Researcher: The target is a group 1 truncated hemoglobin from an Oxalobacteraceae bacterium: MPSAIEQTIFDQYGGIPVVTEIVRDFYKRVMRRPNLRRYFLNVDVDHLIQHQIAFVSIAMGRMPHHYVGRNMRAAHQGRGITGASFNLMLELLSDTLNAHGFAENDVLQVLANVSTYKSQIVER

The starting design is a 72-residue minibinder: SFVQMMINLLEMLREDTDDEELKEFIQEMIEKLEEIRERLENGEESEEIEFQIDLISFFILLVRPYMKRKNQ

Predicted complex (target, then binder):
């Protein structure tokens, strides 16, 4: 019974406490700029963080495939987010995961999952 | 009202960027949230709705840092 061997990335790296630190590291980088901070004046940031923790947990494998939804064949190479712009967004995530000691293969898997879920926004 | 707050935030972010590709991505997120708001007002609850809120909540952080550093 090898259930202990098939842990998700989420479980392997420490679950919610680690995801919480990752999300808060994102916020520290964003909130260092006063011009960015103004967008959050009337936002319940703690509530927003709860949803962000939930998503990062899913991207780390907590509940894979529950939201396969529509076909994943809408790979857009067009003018939505360019590869360059999207890659810059992923670099921030990659840098944060690396700083928290994630192995390279695990970082790549998380980035692949995020890329897959991004395509679901553009679908109706 | 939380979903409406997310929409208002994304509208401000969209207005502040000159990158048409990022504007289009932000607009797609807004449209998805407007659909979700209507479904919630009609009494619908689902794990899909929560997942979409989670997903868009996360991208708000990523879109904001890169709007001021677009390719010059």
């Amino acid at each position: 019974m090898p259930s202990a061997i098939e842990q998700t990335i989420f479980d392997q790296y420490g679950g919610i406490p680690v995801v919480t630190e990752i999300v808060r590291d994102f916020y520290k980088r964003v909130m260092r700029r006063p011009n960015l901070r103004r967008y959050f004046l009337n936002v319940d940031v703690d509530h927003l963080i709860q949803h962000q923790i939930a998503f990062v947990s899913i991207a780390m494998g907590r509940m894979p495939h529950h939201y396969v939804g529509r076909n994943m064949r809408a790979a857009h190479q067009g003018r939505g987010i360019t590869g360059a712009s999207f890659n810059l967004m992923l670099e921030l995530l990659s840098d944060t995961l690396n700083a928290h000691g994630f192995a390279e293969n695990d970082v790549l898997q998380v980035l692949a999952n995020v890329s897959t879920y991004k395509s679901q926004i553009v679908e109706r | 009202s939380f979903v409406q707050m997310m929409i208002n935030l994304l509208e401000m972010l969209r207005e502040d960027t000159d990158d048409e590709e990022l504007k289009e991505f932000i607009q797609e997120m807004i449209e998805k949230l407007e659909e979700i708001r209507e479904r919630l007002e009609n009494g619908e609850e689902s794990e899909e709705i929560e997942f979409q809120i989670d997903l868009i909540s996360f991208f708000i952080l990523l879109v904001r840092p890169y709007m001021k550093r677009k390719n010059q």

Where do they meet?

Modeller: At a mostly helical site on the target. The binder's third helix lies against target Phe26, His51, Gln52, Phe55 and Met89. Its first helix reaches target Tyr39 and His47, and its second runs along target Ile121 to Arg124. All structures and outcomes here are computed from a predicted model, not measured in an assay.

Researcher: The first trial is F2W. Does it enhance affinity over the starting design?

Modeller: No, predicted affinity falls sharply. Binder Phe2, at the start of the first helix, rests against target His47, Leu48 and His51. With tryptophan, no reliable binding arrangement emerges, perhaps because the larger ring does not fit.

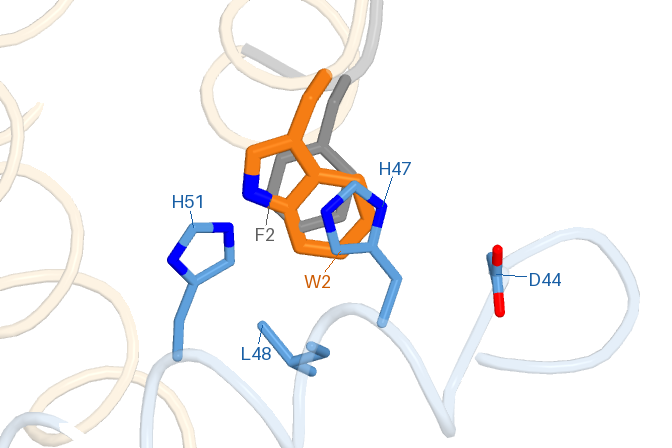
F2W near target His47, Leu48 and His51, with the old side chain gray, the new one orange and target residues blue. Dashes in these pictures mark polar contacts in a single prediction; some don't hold up in repeat predictions, and the text doesn't count them.

Researcher: How would binding shift with L22F and K32H, in the second helix?

Modeller: It is predicted to weaken greatly. Binder Leu22 only grazes target Ile81, and phenylalanine finds no lasting partner. Lys32 hydrogen-bonds to the backbone of target Glu123, whereas histidine bonds to that of Gln120 and Ile121 and lies against Ile121 and Arg124. These contacts don't explain the drop, and either edit could be responsible.

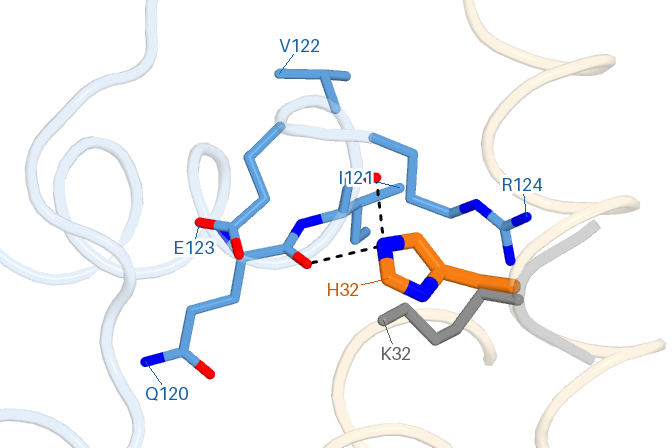
K32H beside the target stretch from Gln120 to Arg124.

Researcher: Are L55K and F59R together a gain or a loss?

Modeller: A large predicted loss, with no dependable pose. In the third helix, binder Leu55 touches target Phe55, Tyr117 and Ile121, while Phe59 meets Phe86, Met89, Val114, Lys118 and Ile121. Placing positive charges on this largely nonpolar surface, near a lysine, is probably costly.

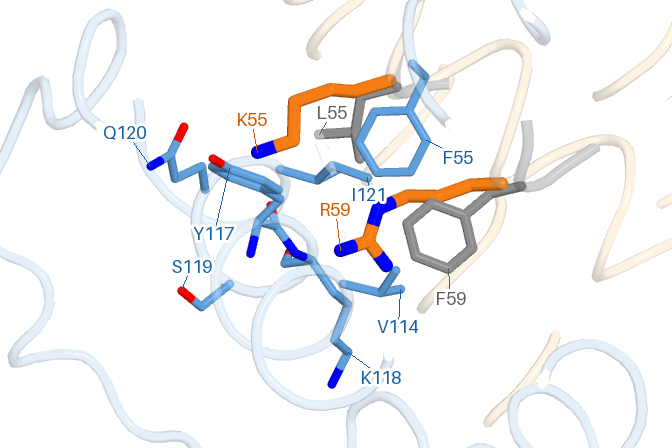
L55K and F59R, laid onto the earlier pose, near target Phe55, Tyr117, Lys118 and Ile121.

Researcher: Do E47D and E50G, early in the third helix, enhance affinity?

Modeller: No, computed affinity is diminished. Binder Glu47 brushes target Tyr67, and aspartate sits against it more fully. Glu50 skims target His51, while glycine makes no steady contact. Little is lost at the interface, so glycine's tendency to loosen helices may matter, though the edits are not separated.

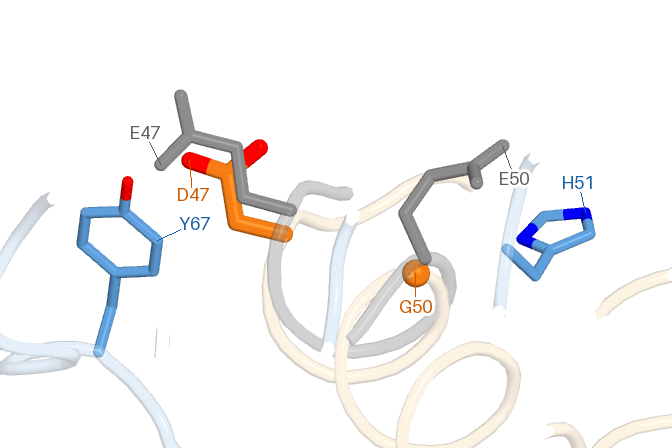
E47D and E50G with target His51 and Tyr67.

Researcher: What would L61V and L62D do to binding?

Modeller: It would likely weaken drastically, and the model cannot place the binder with confidence. In the third helix, Leu61 contacts target Phe26, Tyr27 and Gln52, and Leu62 contacts Phe26, Met89 and Leu92. Valine shortens the reach and aspartate brings charge into a greasy patch; either could hurt.

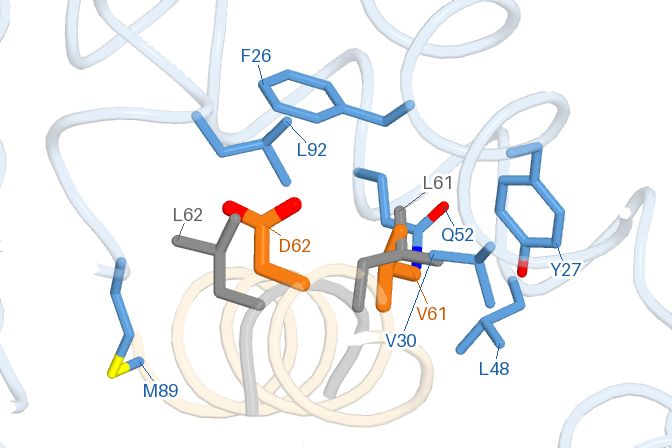
L61V and L62D, laid onto the earlier pose, near target Phe26, Gln52, Met89 and Leu92.

Researcher: Are E48M and L55I a gain or a loss?

Modeller: Seemingly neither; the prediction is a wash, so the starting design stays. Methionine at binder position 48 leans on target Tyr67, which glutamate hardly reached. Ile55 keeps leucine's partners, target Phe55, Tyr117 and Ile121, and adds Gln120. A similar nonpolar side chain appears acceptable there.

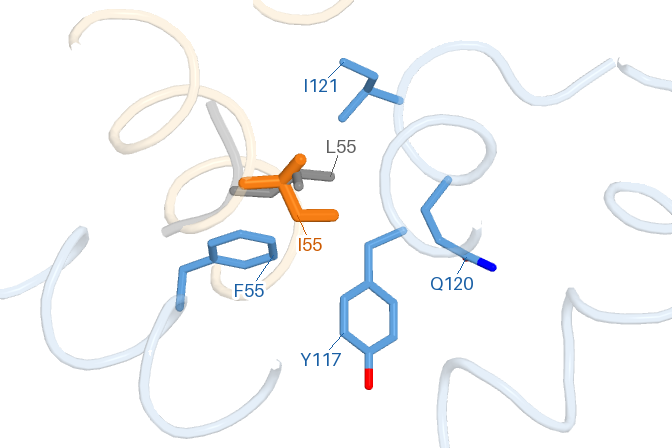
L55I among target Phe55, Tyr117, Gln120 and Ile121.

Researcher: Does the variant with L61F and L62I show enhanced affinity?

Modeller: No, predicted affinity is much lower. Binder Phe61 keeps target Phe26, Tyr27 and Gln52 as neighbours. Ile62 holds Phe26 and Met89 but loses Leu92. Both edits stay nonpolar, so shape is the likely issue, whether the rigid ring, the earlier branching of isoleucine or both.

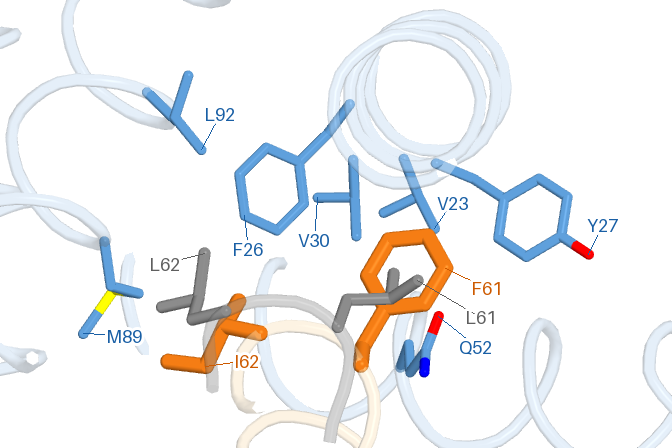
L61F and L62I near target Phe26, Tyr27, Gln52, Met89 and Leu92.

Researcher: How would binding shift with S57N?

Modeller: It is expected to weaken severely. Binder Ser57, midway along the third helix, has a backbone hydrogen bond with target Gln52. Asparagine yields no trustworthy pose. It could in principle keep a backbone bond, so I suspect its larger side chain crowds a close approach.

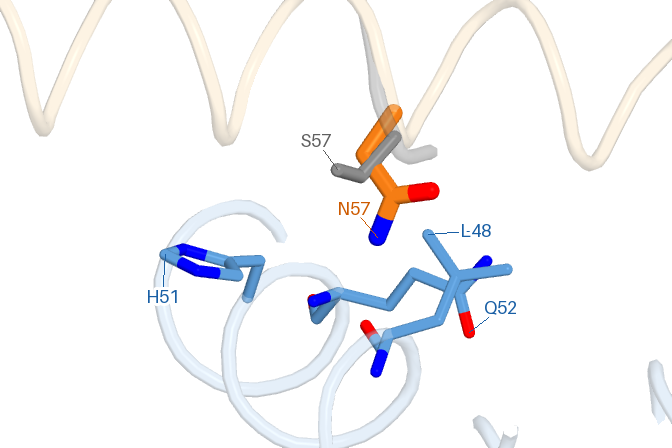
S57N, laid onto the earlier pose, beside target Leu48, His51 and Gln52.

Researcher: Would you call F2P with E28Y a gain or a loss?

Modeller: A heavy computed loss, with no convincing complex. Proline removes the binder ring that lay against target His47, Leu48 and His51. In the second helix, tyrosine puts a bulky ring where Glu28 touched target Val122. Either change might disturb the fit.

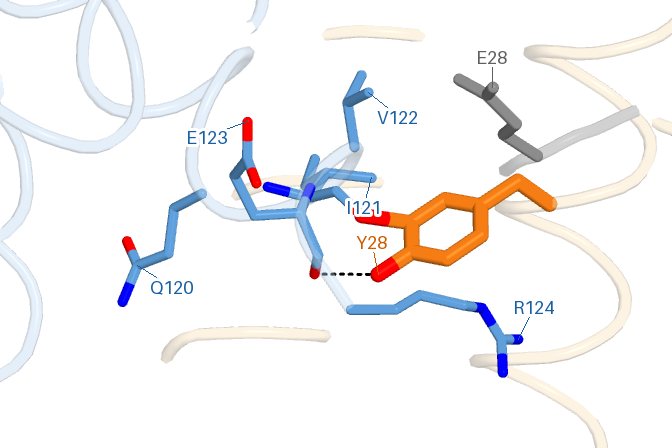
E28Y beside target Ile121, Val122, Glu123 and Arg124.

Researcher: Does F59L enhance affinity?

Modeller: Yes, predicted affinity is enhanced, and this becomes the best design so far. Of phenylalanine's partners, target Phe86, Met89, Val114, Lys118 and Ile121, leucine keeps only Lys118. Elsewhere, binder Ile60 reaches target Phe40, Leu62 reaches Phe86, and Glu28 hydrogen-bonds to the backbone of Glu123. Binder Asp16 loses its salt bridge to target Arg38, and Met29 leaves Ile121. The smaller side chain may let the helix settle more comfortably.

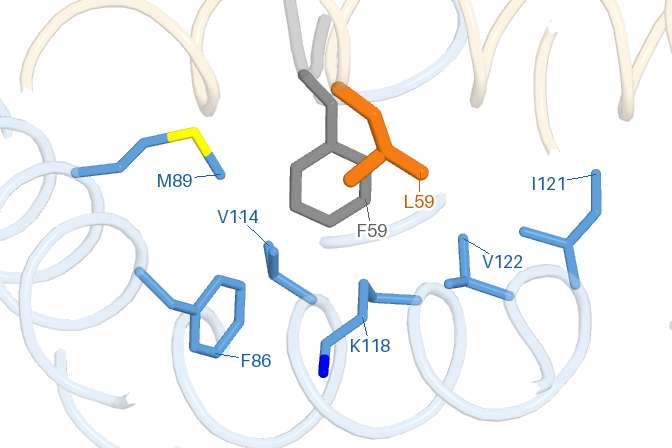
F59L near target Phe86, Met89, Val114, Lys118 and Ile121.

Researcher: With F59L carried forward, how would L9I and D54T shift binding?

Modeller: It would likely become far weaker, as the model finds no secure pose. Binder Leu9, in the first helix, touches target Tyr39, Phe40 and Val43. Asp54, in the third, hydrogen-bonds to target His51 and contacts Ala54 and Phe55. Threonine may miss that bond, and both replacements branch close to the backbone, which suits helices less well.

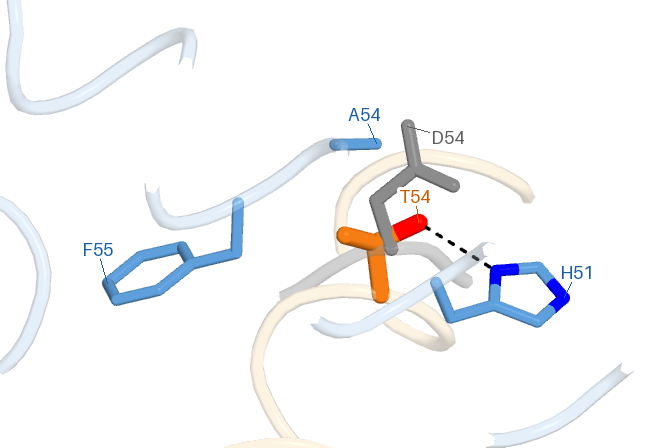
D54T beside target His51, Ala54 and Phe55.

Researcher: Is P65L, late in the third helix, a gain or a loss?

Modeller: Neither, by the prediction, so it is not kept. Binder Pro65 has no steady partner in this design, whereas leucine meets target Phe26, Arg29, Val30 and Leu92. But the binder shifts, gaining some contacts while Ile60 leaves target Phe40, Leu61 leaves Val30 and Leu62 leaves Phe86. The gains and losses may cancel.

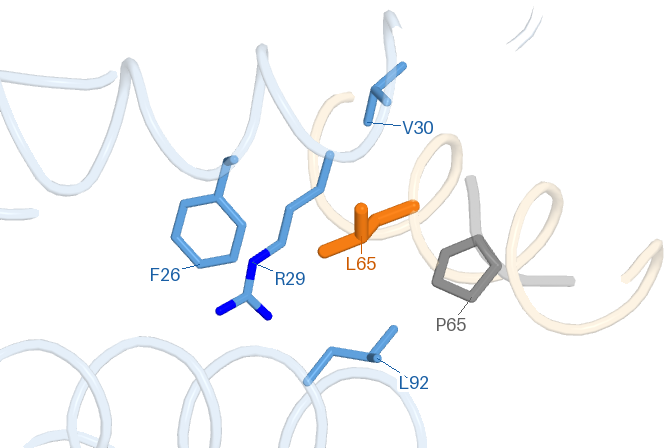
P65L near target Phe26, Arg29, Val30 and Leu92, with the old binder laid onto the new pose.

Researcher: Does E24Y enhance affinity over the best design so far?

Modeller: No, computed affinity is comparable, and the edit is dropped. Binder Glu24, in the second helix, lies against target Arg124; tyrosine finds no stable contact. Binder Glu28 also lets go of target Val122 and Glu123, while Glu47 picks up Tyr67. The second helix's hold on this target loop seems to have some slack.

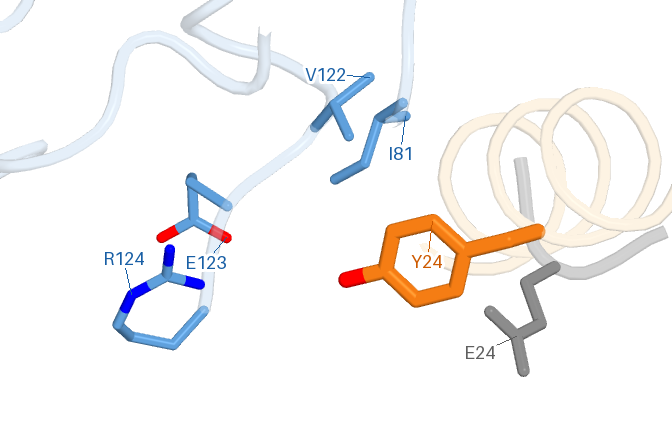
E24Y near target Val122, Glu123 and Arg124.

Researcher: How would binding shift with F2L and P65F?

Modeller: It is predicted to weaken markedly. Binder Leu2 still touches target His47, Leu48 and His51, and Phe65 reaches Phe26, Arg29 and Leu92, where proline had no firm hold. The binder moves, however: Leu9 loses target Val43, Leu59 loses Lys118 and Ile60 loses Phe40, though other contacts form. The new ring may prop the helix away, or position 2 may need its aromatic ring.

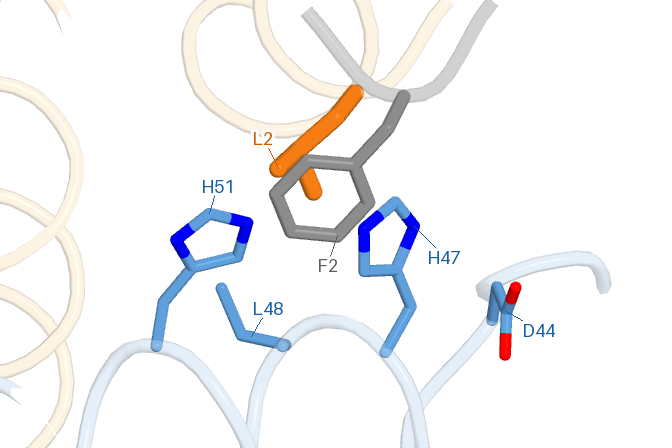
F2L beside target His47, Leu48 and His51.

Researcher: Is L61M a gain or a loss?

Modeller: A predicted gain, so it joins F59L in the best design so far. Methionine keeps binder Leu61's contacts with target Phe26, Tyr27, Val30 and Gln52 and extends to Phe40 and Met89. Its long, flexible chain plausibly follows this pocket better than leucine does. That would also fit the valine and phenylalanine variants, although each carried a second edit.

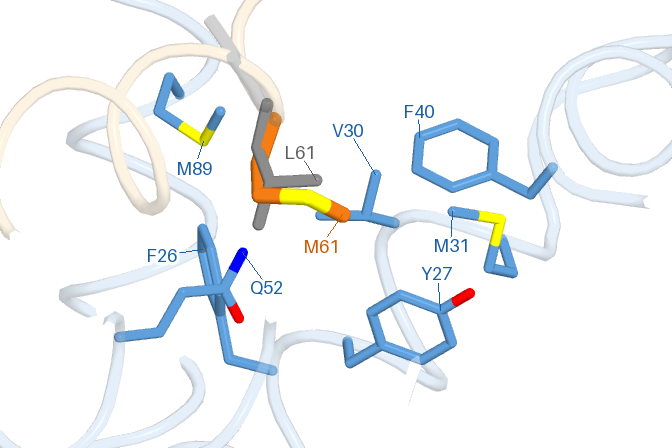
L61M among target Phe26, Tyr27, Val30, Phe40, Gln52 and Met89.

Researcher: Do R64I and P65L enhance affinity over that design?

Modeller: Yes, modelled affinity rises, and both are kept. Binder Arg64 sat near the like charge of target Arg33; isoleucine instead nestles against Phe26 and Phe40. Position 65 trades proline's contacts here, target Leu36 and Tyr39, for Phe26 and Leu92. The binder shifts, bringing Glu21 to target Gly83 and Ala84 while giving up some contacts, including Met61 with target Tyr27. Less repulsion and more nonpolar contact probably help. P65L alone was neutral, but that was before L61M, so neither edit can take sole credit.

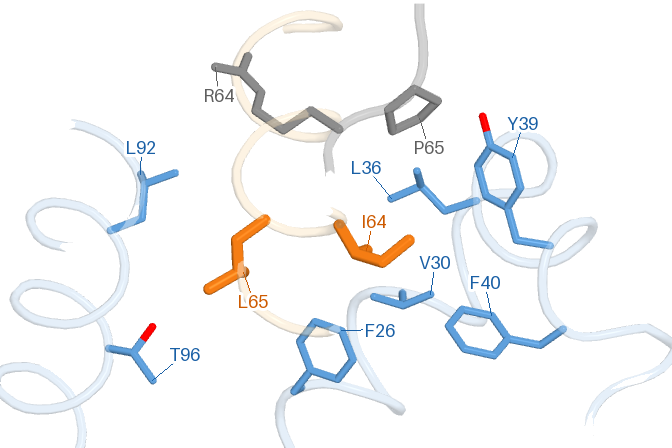
R64I and P65L near target Phe26, Phe40 and Leu92, with the old binder laid onto the new pose.

Researcher: Which design is best overall?

Modeller: The one carrying F59L, L61M, R64I and P65L. Its interface is confidently modelled, and its predicted binding is far better than the starting design's.

Its sequence is: SFVQMMINLLEMLREDTDDEELKEFIQEMIEKLEEIRERLENGEESEEIEFQIDLISFLIMLVILYMKRKNQ

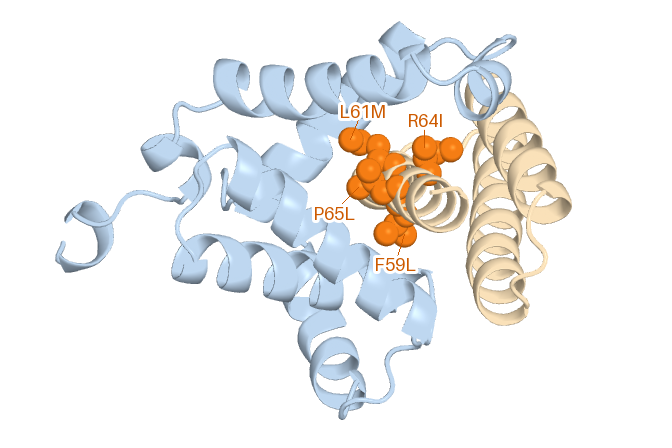
The final complex, with the target pale blue, the binder pale orange and side chains that differ from the start as orange spheres.

Researcher: What does this target want from a binder?

Modeller: The predictions favor a well-fitted, largely nonpolar third helix. That means leucine or isoleucine at binder position 55, leucine rather than phenylalanine at 59, flexible methionine at 61, and Ile64 with Leu65 against target Phe26. Binder Phe51, Phe58 and Leu62 complete that face, although the phenylalanines were never varied.

They also favor keeping small Ser57 by target Gln52, Asp54 bonded to His51, and Phe2 by His47 and Leu48, with Leu9 against Tyr39. Binder positions 24 and 48 look more tolerant.

Avoid tryptophan at 2 and asparagine at 57. On the less certain evidence of paired edits, also avoid charge at 55, 59 or 62, glycine at 50, a positive charge at 64, and bulky rings at 61 or 65. Fit appears to matter more to this target than added contact.